Interviewer: The target is a hemerythrin domain-containing protein from Chitinophagaceae, and the binder is a 78-residue minibinder.

The target sequence is: MKRHVQLQPLSRQHHNGLLAVLLLKKGIKKAASSKEMAAFIFDFWHKDIEEHFKAEENFLVPAVANADCDKALIETLKEEHAVLRSYISLLQHNPRNMEVIEKFTNLLEQHIRFEEKIFFPAAENCLTEEQLTELGKHLHEGDTQNCMNYPVKFWE

The starting binder is: DKLRLIKFKVDGVEIEAEVDEDEWETEVELEVDGITFTLIIFPDGEDGKEALVLVEYYDADADEDDVNIKQLYVPLQQ

Predicted complex (target, then binder):
Amino acid sequence: MKRHVQLQPLSRQHHNGLLAVLLLKKGIKKAASSKEMAAFIFDFWHKDIEEHFKAEENFLVPAVANADCDKALIETLKEEHAVLRSYISLLQHNPRNMEVIEKFTNLLEQHIRFEEKIFFPAAENCLTEEQLTELGKHLHEGDTQNCMNYPVKFWE
Amino acid sequence: DKLRLIKFKVDGVEIEAEVDEDEWETEVELEVDGITFTLIIFPDGEDGKEALVLVEYYDADADEDDVNIKQLYVPLQQ
């Protein structure tokens, strides 16, 4: 399904997120330094994911909540955001925890695909064009750096 | 279904793939010159004029599962 133009900014940010997942999966498979991978996750989190989640929570979620949409999807989105934030906290306490790095990587991929395959289509089907246009005024792609440019290339 | 053909090079290897413009992503696996390529293709890469392609490829001569990863922006063709 083609992404509605007003949701495309969020969807394009997911491209960089899936790239980050690929890099992390390769790092895990080759047993790269867990400390280096955690540092990458923190950098990517602070530069990309955190603002992406805030835009969804501040603008997308209220738009869906105030419309006649499937509100159970909001609970799933919020839960996955909360678990991902909890993994960030766990890695801050122990950046050598490869199990948490793997859980973060897998949930991030699952979450992106949940939004693209389930949440966004549901929102597109229940929000009017006027509601989507109003929502889109608050969504921006930002100046997110391509995560392949991260200097400590643990995936190589 | 709105299929578009894209053509690009990865490390000198020419690749052609079809992308479905009506899907958020298209996943393709193909073999060229003994190299297996796994592609994730996003038709909305840049202003709707380029596809974004994430490429994983494995040299068939390698003894280990050492996947190479590339990212490319590829013009959409009619």
């Amino acid at each position: 399904m083609k992404r509605h133009v007003q949701l495309q900014p969020l969807s394009r940010q997911h491209h960089n997120g899936l790239l980050a997942v690929l890099l992390l999966k390769k790092g895990i498979k080759k047993a790269a330094s867990s400390k280096e991978m955690a540092a990458f996750i923190f950098d990517f989190w602070h530069k990309d994911i955190e603002e992406h989640f805030k835009a969804e929570e501040n603008f997308l979620v209220p738009a869906v909540a105030n419309a006649d949409c499937d509100k159970a999807l909001i609970e799933t989105l919020k839960e996955e955001h909360a678990v991902l934030r909890s993994y960030i906290s766990l890695l801050q306490h122990n950046p050598r925890n490869m199990e948490v790095i793997e859980k973060f990587t897998n949930l991030l991929e699952q979450h992106i695909r949940f939004e693209e395959k389930i949440f966004f289509p549901a929102a597109e089907n229940c929000l009017t064009e006027e509601q989507l246009t109003e929502l889109g005024k608050h969504l921006h792609e930002g100046d997110t750096q391509n995560c392949m440019n991260y200097p400590v290339k643990f995936w190589e | 279904d709105k299929l578009r053909l894209i053509k690009f090079k990865v490390d000198g290897v020419e690749i052609e793939a079809e992308v479905d413009e009506d899907e958020w992503e298209t996943e393709v696996e193909l073999e060229v010159d003994g190299i297996t390529f796994t592609l994730i293709i996003f038709p909305d890469g840049e202003d709707g004029k380029e596809a974004l392609v994430l490429v994983e490829y494995y040299d068939a001569d390698a003894d280990e599962d050492d996947v190479n990863i590339k990212q490319l922006y590829v013009p959409l063709q009619q």

What is the site like?

Designer: It is mostly helical. Target residues H15, L18, L19, L22 and L23 form a largely hydrophobic patch, flanked by basic residues such as R12, K26, K29, R113 and K117. All structures and outcomes here are computed predictions, untested by experiment.

Interviewer: What's the effect of the binder mutation L54→H?

Designer: Positive, in the prediction. On strand 5, histidine lies against target L18, L19 and L22, as leucine does. Other contacts rearrange, with binder I69 reaching target M148 and binder E27 losing its salt bridge to target R113, so no single cause is evident. This mutant becomes the current lead.

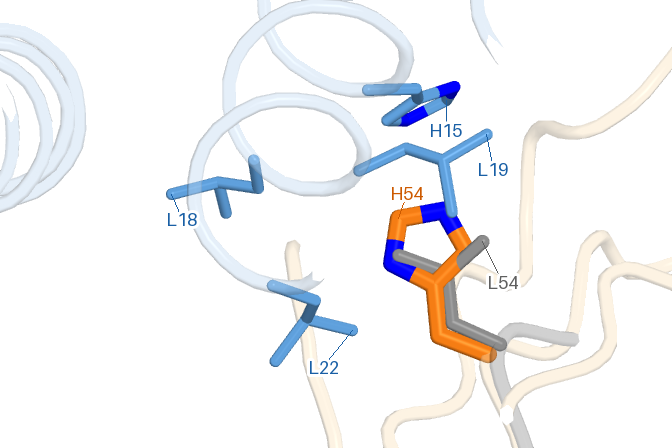
L54→H beside target H15, L18, L19 and L22, with the old side chain gray, the new one orange and target residues blue. Throughout, dashed lines are the polar contacts of just the one model drawn; the text follows the consensus of the predictions, so the two can differ.

Interviewer: Is D65→E tolerated without loss of affinity?

Designer: Yes, with predicted affinity unchanged. The loop aspartate forms a salt bridge with target K29, whereas glutamate only grazes target K26. That bridge seems dispensable. The lead stays as it is.

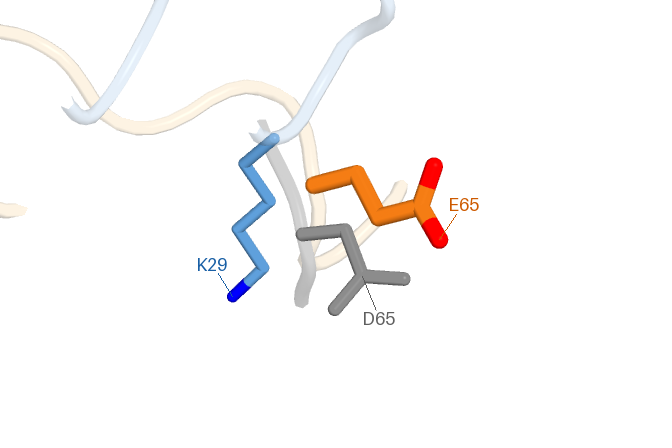
D65→E beside target K29.

Interviewer: What does Y58→F do to binding?

Designer: Nothing notable; modelled binding holds steady. This strand 5 tyrosine only brushes target K29, and phenylalanine makes no lasting contact, so the hydroxyl probably contributes little. The lead keeps Y58.

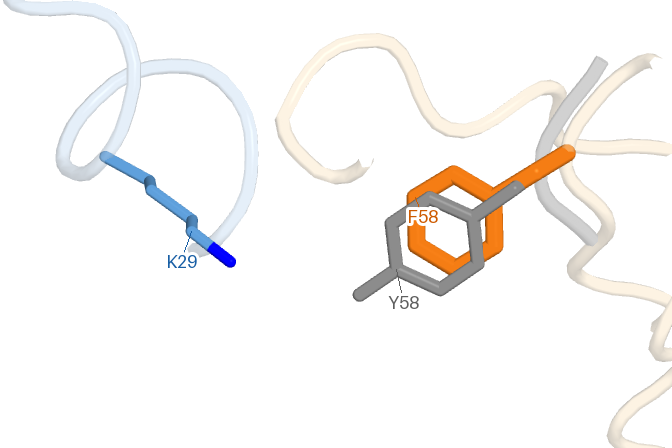
Y58→F beside target K29.

Interviewer: Is the interaction likely to be reinforced by L52→F?

Designer: No, it is predicted to be badly undermined. Leucine on strand 5 rests on target H15. Phenylalanine meets target L19 instead, the binder shifts, and its V67 loses a backbone hydrogen bond to target K26. The ring may be too bulky for the original fit.

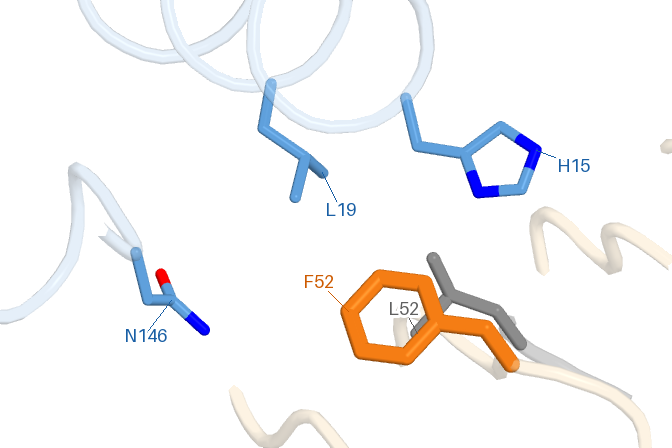
L52→F with target H15, L19 and N146.

Interviewer: And the effect of I69→W?

Designer: Negative, and strongly so in the prediction. Isoleucine on strand 6 nestles among target L22, L23, K26 and M148. With tryptophan, the binder cannot be placed reliably, which suggests there is no room for so large a ring.

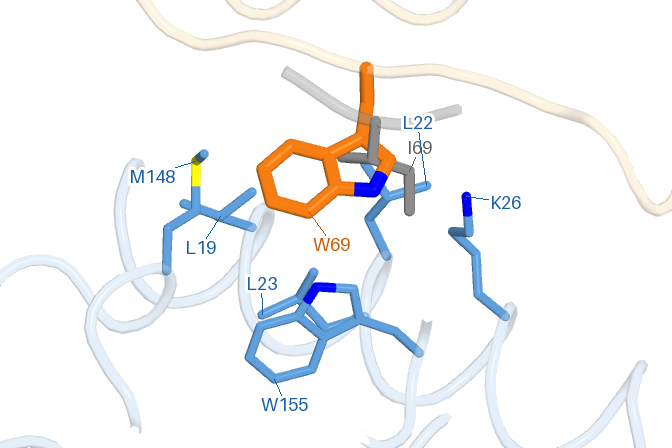
I69→W with target L19, L22, L23, K26, M148 and W155.

Interviewer: Is W24→V/F42→L/L52→F tolerated?

Designer: No, much of the predicted affinity is lost. In the lead, loop residue W24 and strand 4 residue F42 both cover target H15 and L18, and binder L52 also touches that histidine. The mutant has no dependable bound arrangement. Shrinking two aromatics could strip away packing, but L52→F is very damaging alone, so their share is unknown.

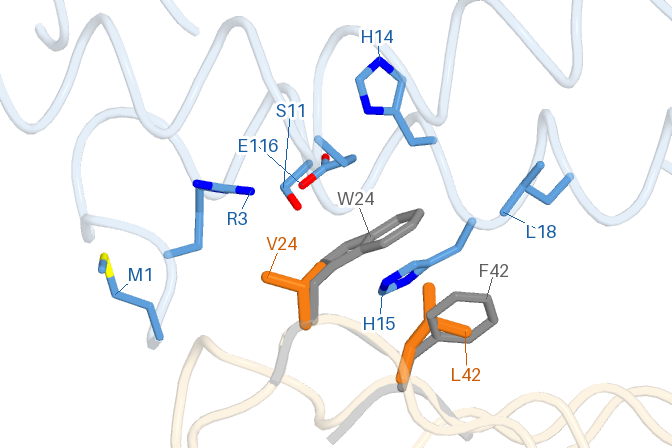
W24→V/F42→L laid onto the earlier design's pose, with target S11, H14, H15, L18 and E116.

Interviewer: What does E56→V/D65→A do to binding?

Designer: It greatly weakens predicted binding. Glutamate on strand 5 hardly reaches target L22, while valine presses on target L22 and K26. Alanine gives up the bridge to target K29. The binder shifts and also loses salt bridges to target R12 and K117. Neither mutation is isolated here, but extra hydrophobic contact evidently guarantees nothing.

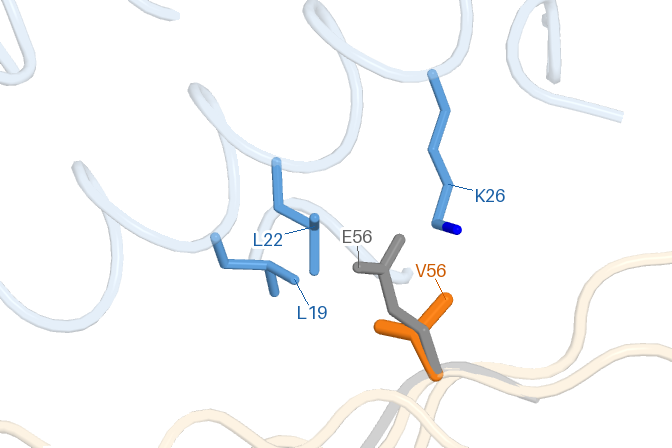
E56→V with target L19, L22 and K26, the old binder laid onto the new pose.

Interviewer: Is W24→F/E46→Q/D65→A likely to reinforce the interaction?

Designer: Yes, reinforcement is predicted. Phenylalanine keeps tryptophan's packing against target H14, H15, L18 and E116, without the hydrogen bond to target S11. Loop position 46 has no steady contact either way, and alanine again drops the bridge to target K29. Packing appears elsewhere, on target M1, R12 and L22. The smaller ring may let the binder settle better, though the credit cannot be divided. All three enter the current lead, which also makes E56→V the likelier culprit in the previous mutant.

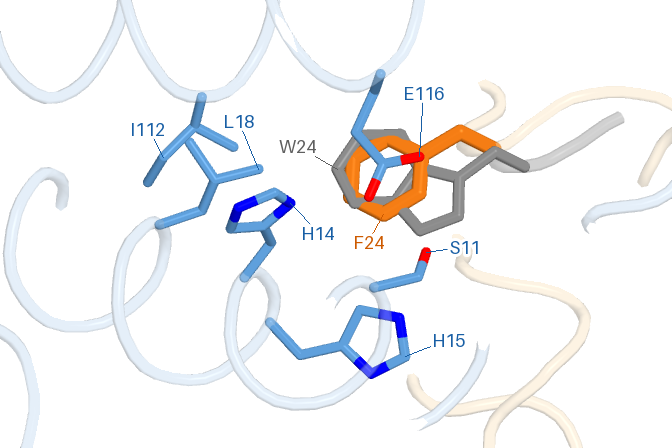
W24→F with target S11, H14, H15, L18, I112 and E116.

Interviewer: What's the effect of D22→L/E25→D/D66→E?

Designer: Neutral, as computed. These loop positions keep their roles. Position 22 still bonds to target M1 backbone to backbone, which needs no particular side chain. Position 25 still pairs with target R113, and 66 remains marginal near target K26. None is carried forward.

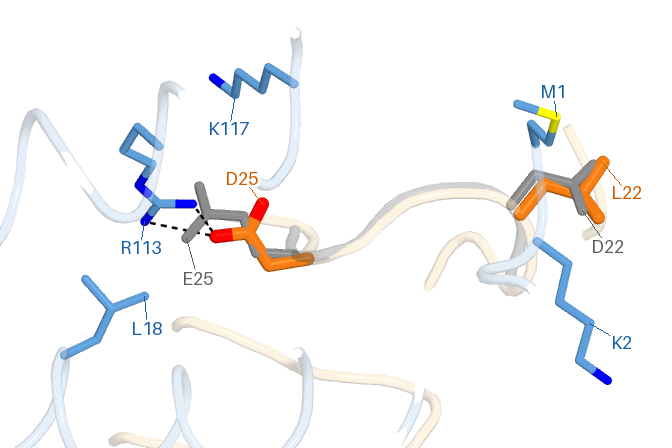
D22→L/E25→D with target M1, K2, L18, R113 and K117.

Interviewer: Is G45→L tolerated without loss of affinity?

Designer: No, predicted affinity drops. The loop glycine scarcely meets target R12. Leucine leans on it, but binder D44 loses both its packing and its salt bridge with that arginine. Trading a charge pair for a greasy contact seems a poor exchange here.

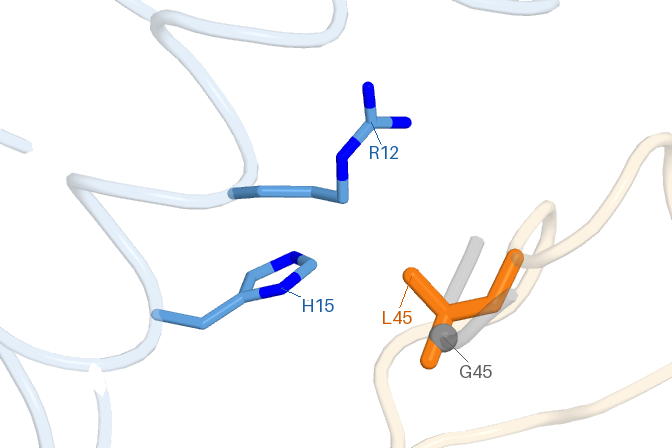
G45→L beside target R12 and H15.

Interviewer: What does V67→L/Q71→D do?

Designer: It sharply weakens modelled binding. At loop position 67, a backbone hydrogen bond to target K26 gives way to packing. On strand 6, glutamine lies on target L19, whereas aspartate hydrogen-bonds to target N146 and touches M148. Binder H54 also loses target L18, and binder E56 and I69 lose target L22. Loosening across the leucine patch may explain the drop.

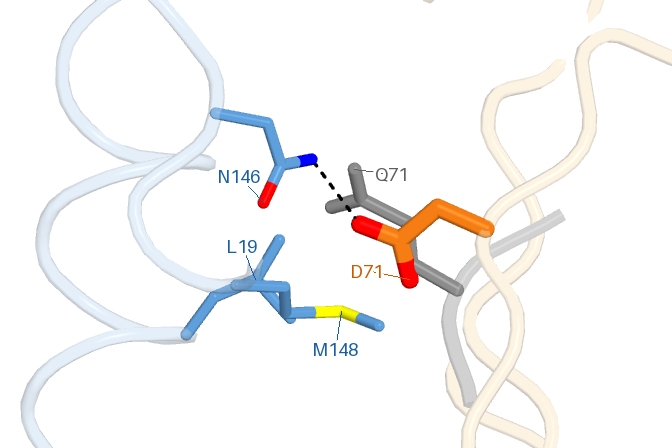
Q71→D with target L19, N146 and M148.

Interviewer: Is I40→Y likely to reinforce the interaction?

Designer: No, it is expected to stay as is. Isoleucine on strand 4 just skims target R113. Tyrosine reaches target L22, and binder Q71 gains a hydrogen bond to target N146, but binder H54 loses target L18. These may cancel out, and I40 stays.

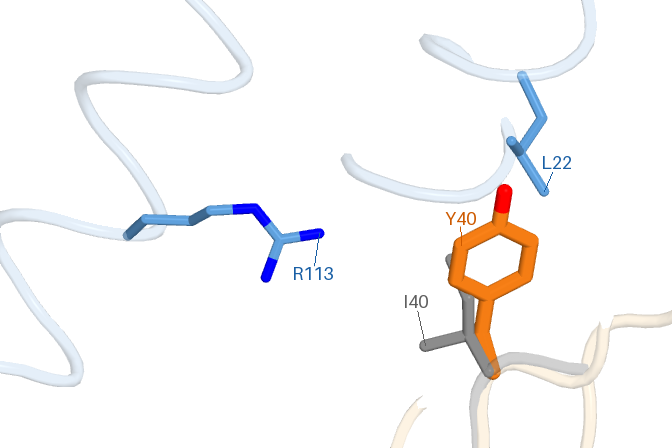
I40→Y beside target L22 and R113.

Interviewer: What's the effect of E21→D?

Designer: Neutral, by prediction. This loop position goes from a glancing contact with target K2 to a salt bridge, and binder E64 pairs with target K29. Such bridges may add little when water competes for the charges. The lead is unchanged.

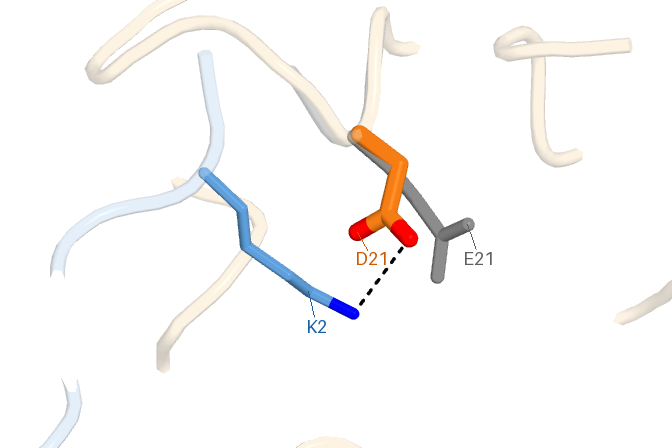
E21→D beside target K2.

Interviewer: Is V67→S/Q71→E tolerated?

Designer: Yes, and predicted affinity even improves. Serine preserves the backbone hydrogen bond to target K26. Glutamate stays on target L19 while hydrogen-bonding to target N146, a combination the shorter aspartate misses. Binder E27 and E64 gain bridges to target R113 and K29, respectively. Adding polar contacts while keeping most of the packing plausibly helps, though neither mutation is tested alone. Both join the current lead.

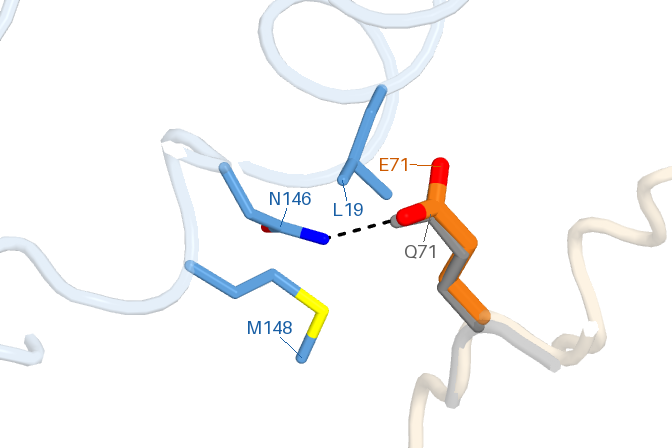
Q71→E with target L19, N146 and M148.

Interviewer: What does K9→T do to binding?

Designer: Predicted binding holds steady. Neither residue at this strand 1 position makes lasting contact with the target, and the lead keeps lysine.

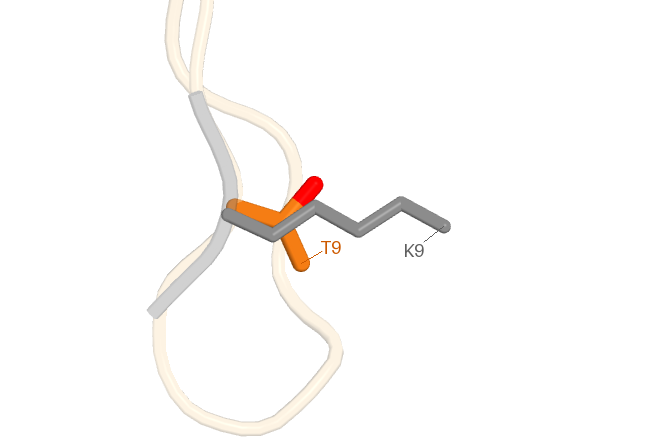
K9→T, with no target residue close enough to be drawn.

Interviewer: Is the interaction likely to be reinforced by E21→D/E25→R?

Designer: No, the prediction is that it is undermined. Aspartate again bridges to target K2. However, the lead's E25 pairs with target R113 and K117, and arginine replaces those bridges with a positive charge close to R113. Since E21→D alone is neutral in the previous lead, the charge reversal is the probable cause.

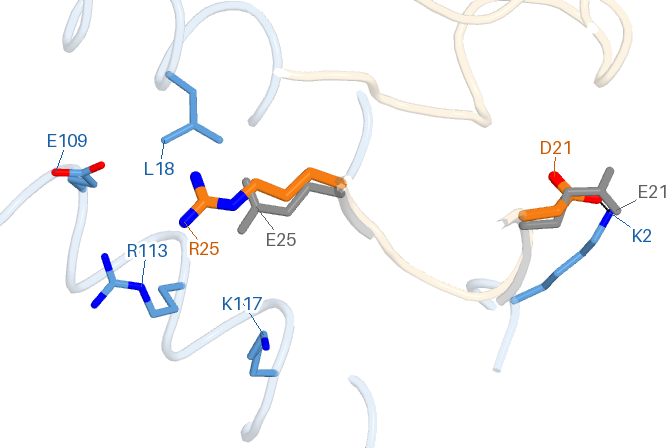
E21→D/E25→R with target K2, L18, E109, R113 and K117.

Interviewer: And the effect of E25→D/E56→R?

Designer: Strongly negative, as modelled. In the lead, E25 bridges to target R113 and K117, and E56 lightly touches target L22 and K29. The mutant gives no trustworthy placement to inspect. Aspartate at 25 is tolerated in an earlier combination, so suspicion falls on arginine near the target's lysines, but that is an inference.

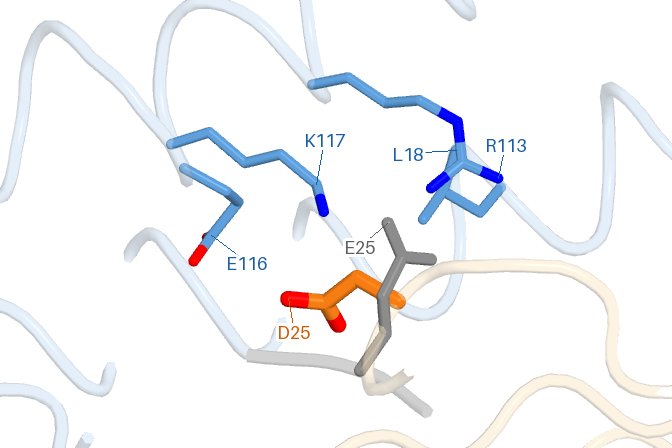
E25→D with target L18, R113, E116 and K117.

Interviewer: Which design comes out best overall?

Designer: The one carrying W24→F/E46→Q/L54→H/D65→A/V67→S/Q71→E. It is predicted to bind far better than the start, with a confidently modelled interface.

Its sequence is: DKLRLIKFKVDGVEIEAEVDEDEFETEVELEVDGITFTLIIFPDGQDGKEALVHVEYYDADADEADSNIKELYVPLQQ

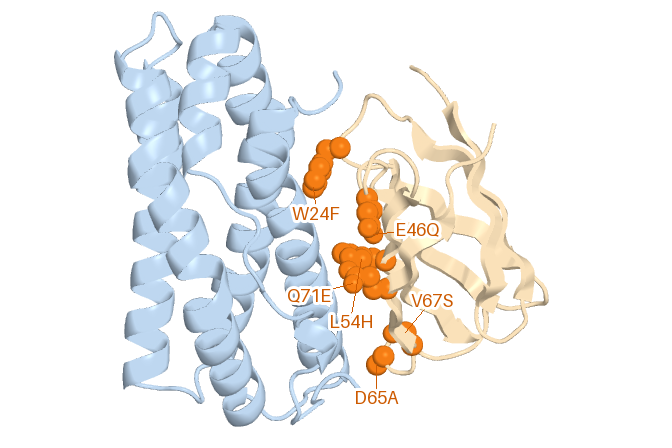
The whole final complex, with the target pale blue, the binder pale orange and side chains that differ from the start as orange spheres.

Interviewer: So what does this target want from a binder?

Designer: The predictions favor closely fitted packing with acidic residues around it. Binder F24 and F42 put aromatic rings on target H15 and L18, and binder H54 spans target H15, L18, L19 and L22. Medium-sized aliphatic side chains suit binder positions 52, on target H15, and 69, among target L22, L23, K26 and M148.

Around that center, they favor an acid at binder 25 facing target R113 and K117, and binder D44 paired with target R12. Serine at 67 and glutamate at 71 do well together, holding target K26 through a backbone bond and reaching both target L19 and N146.

They argue against large aromatics at binder 52 and 69, and against leucine at 45. Combinations that put arginine at 25, replace E56, or pair L67 with D71 also fare poorly. A new contact seems worth little if it disturbs the fit on the leucine patch or the charge pairs beside it.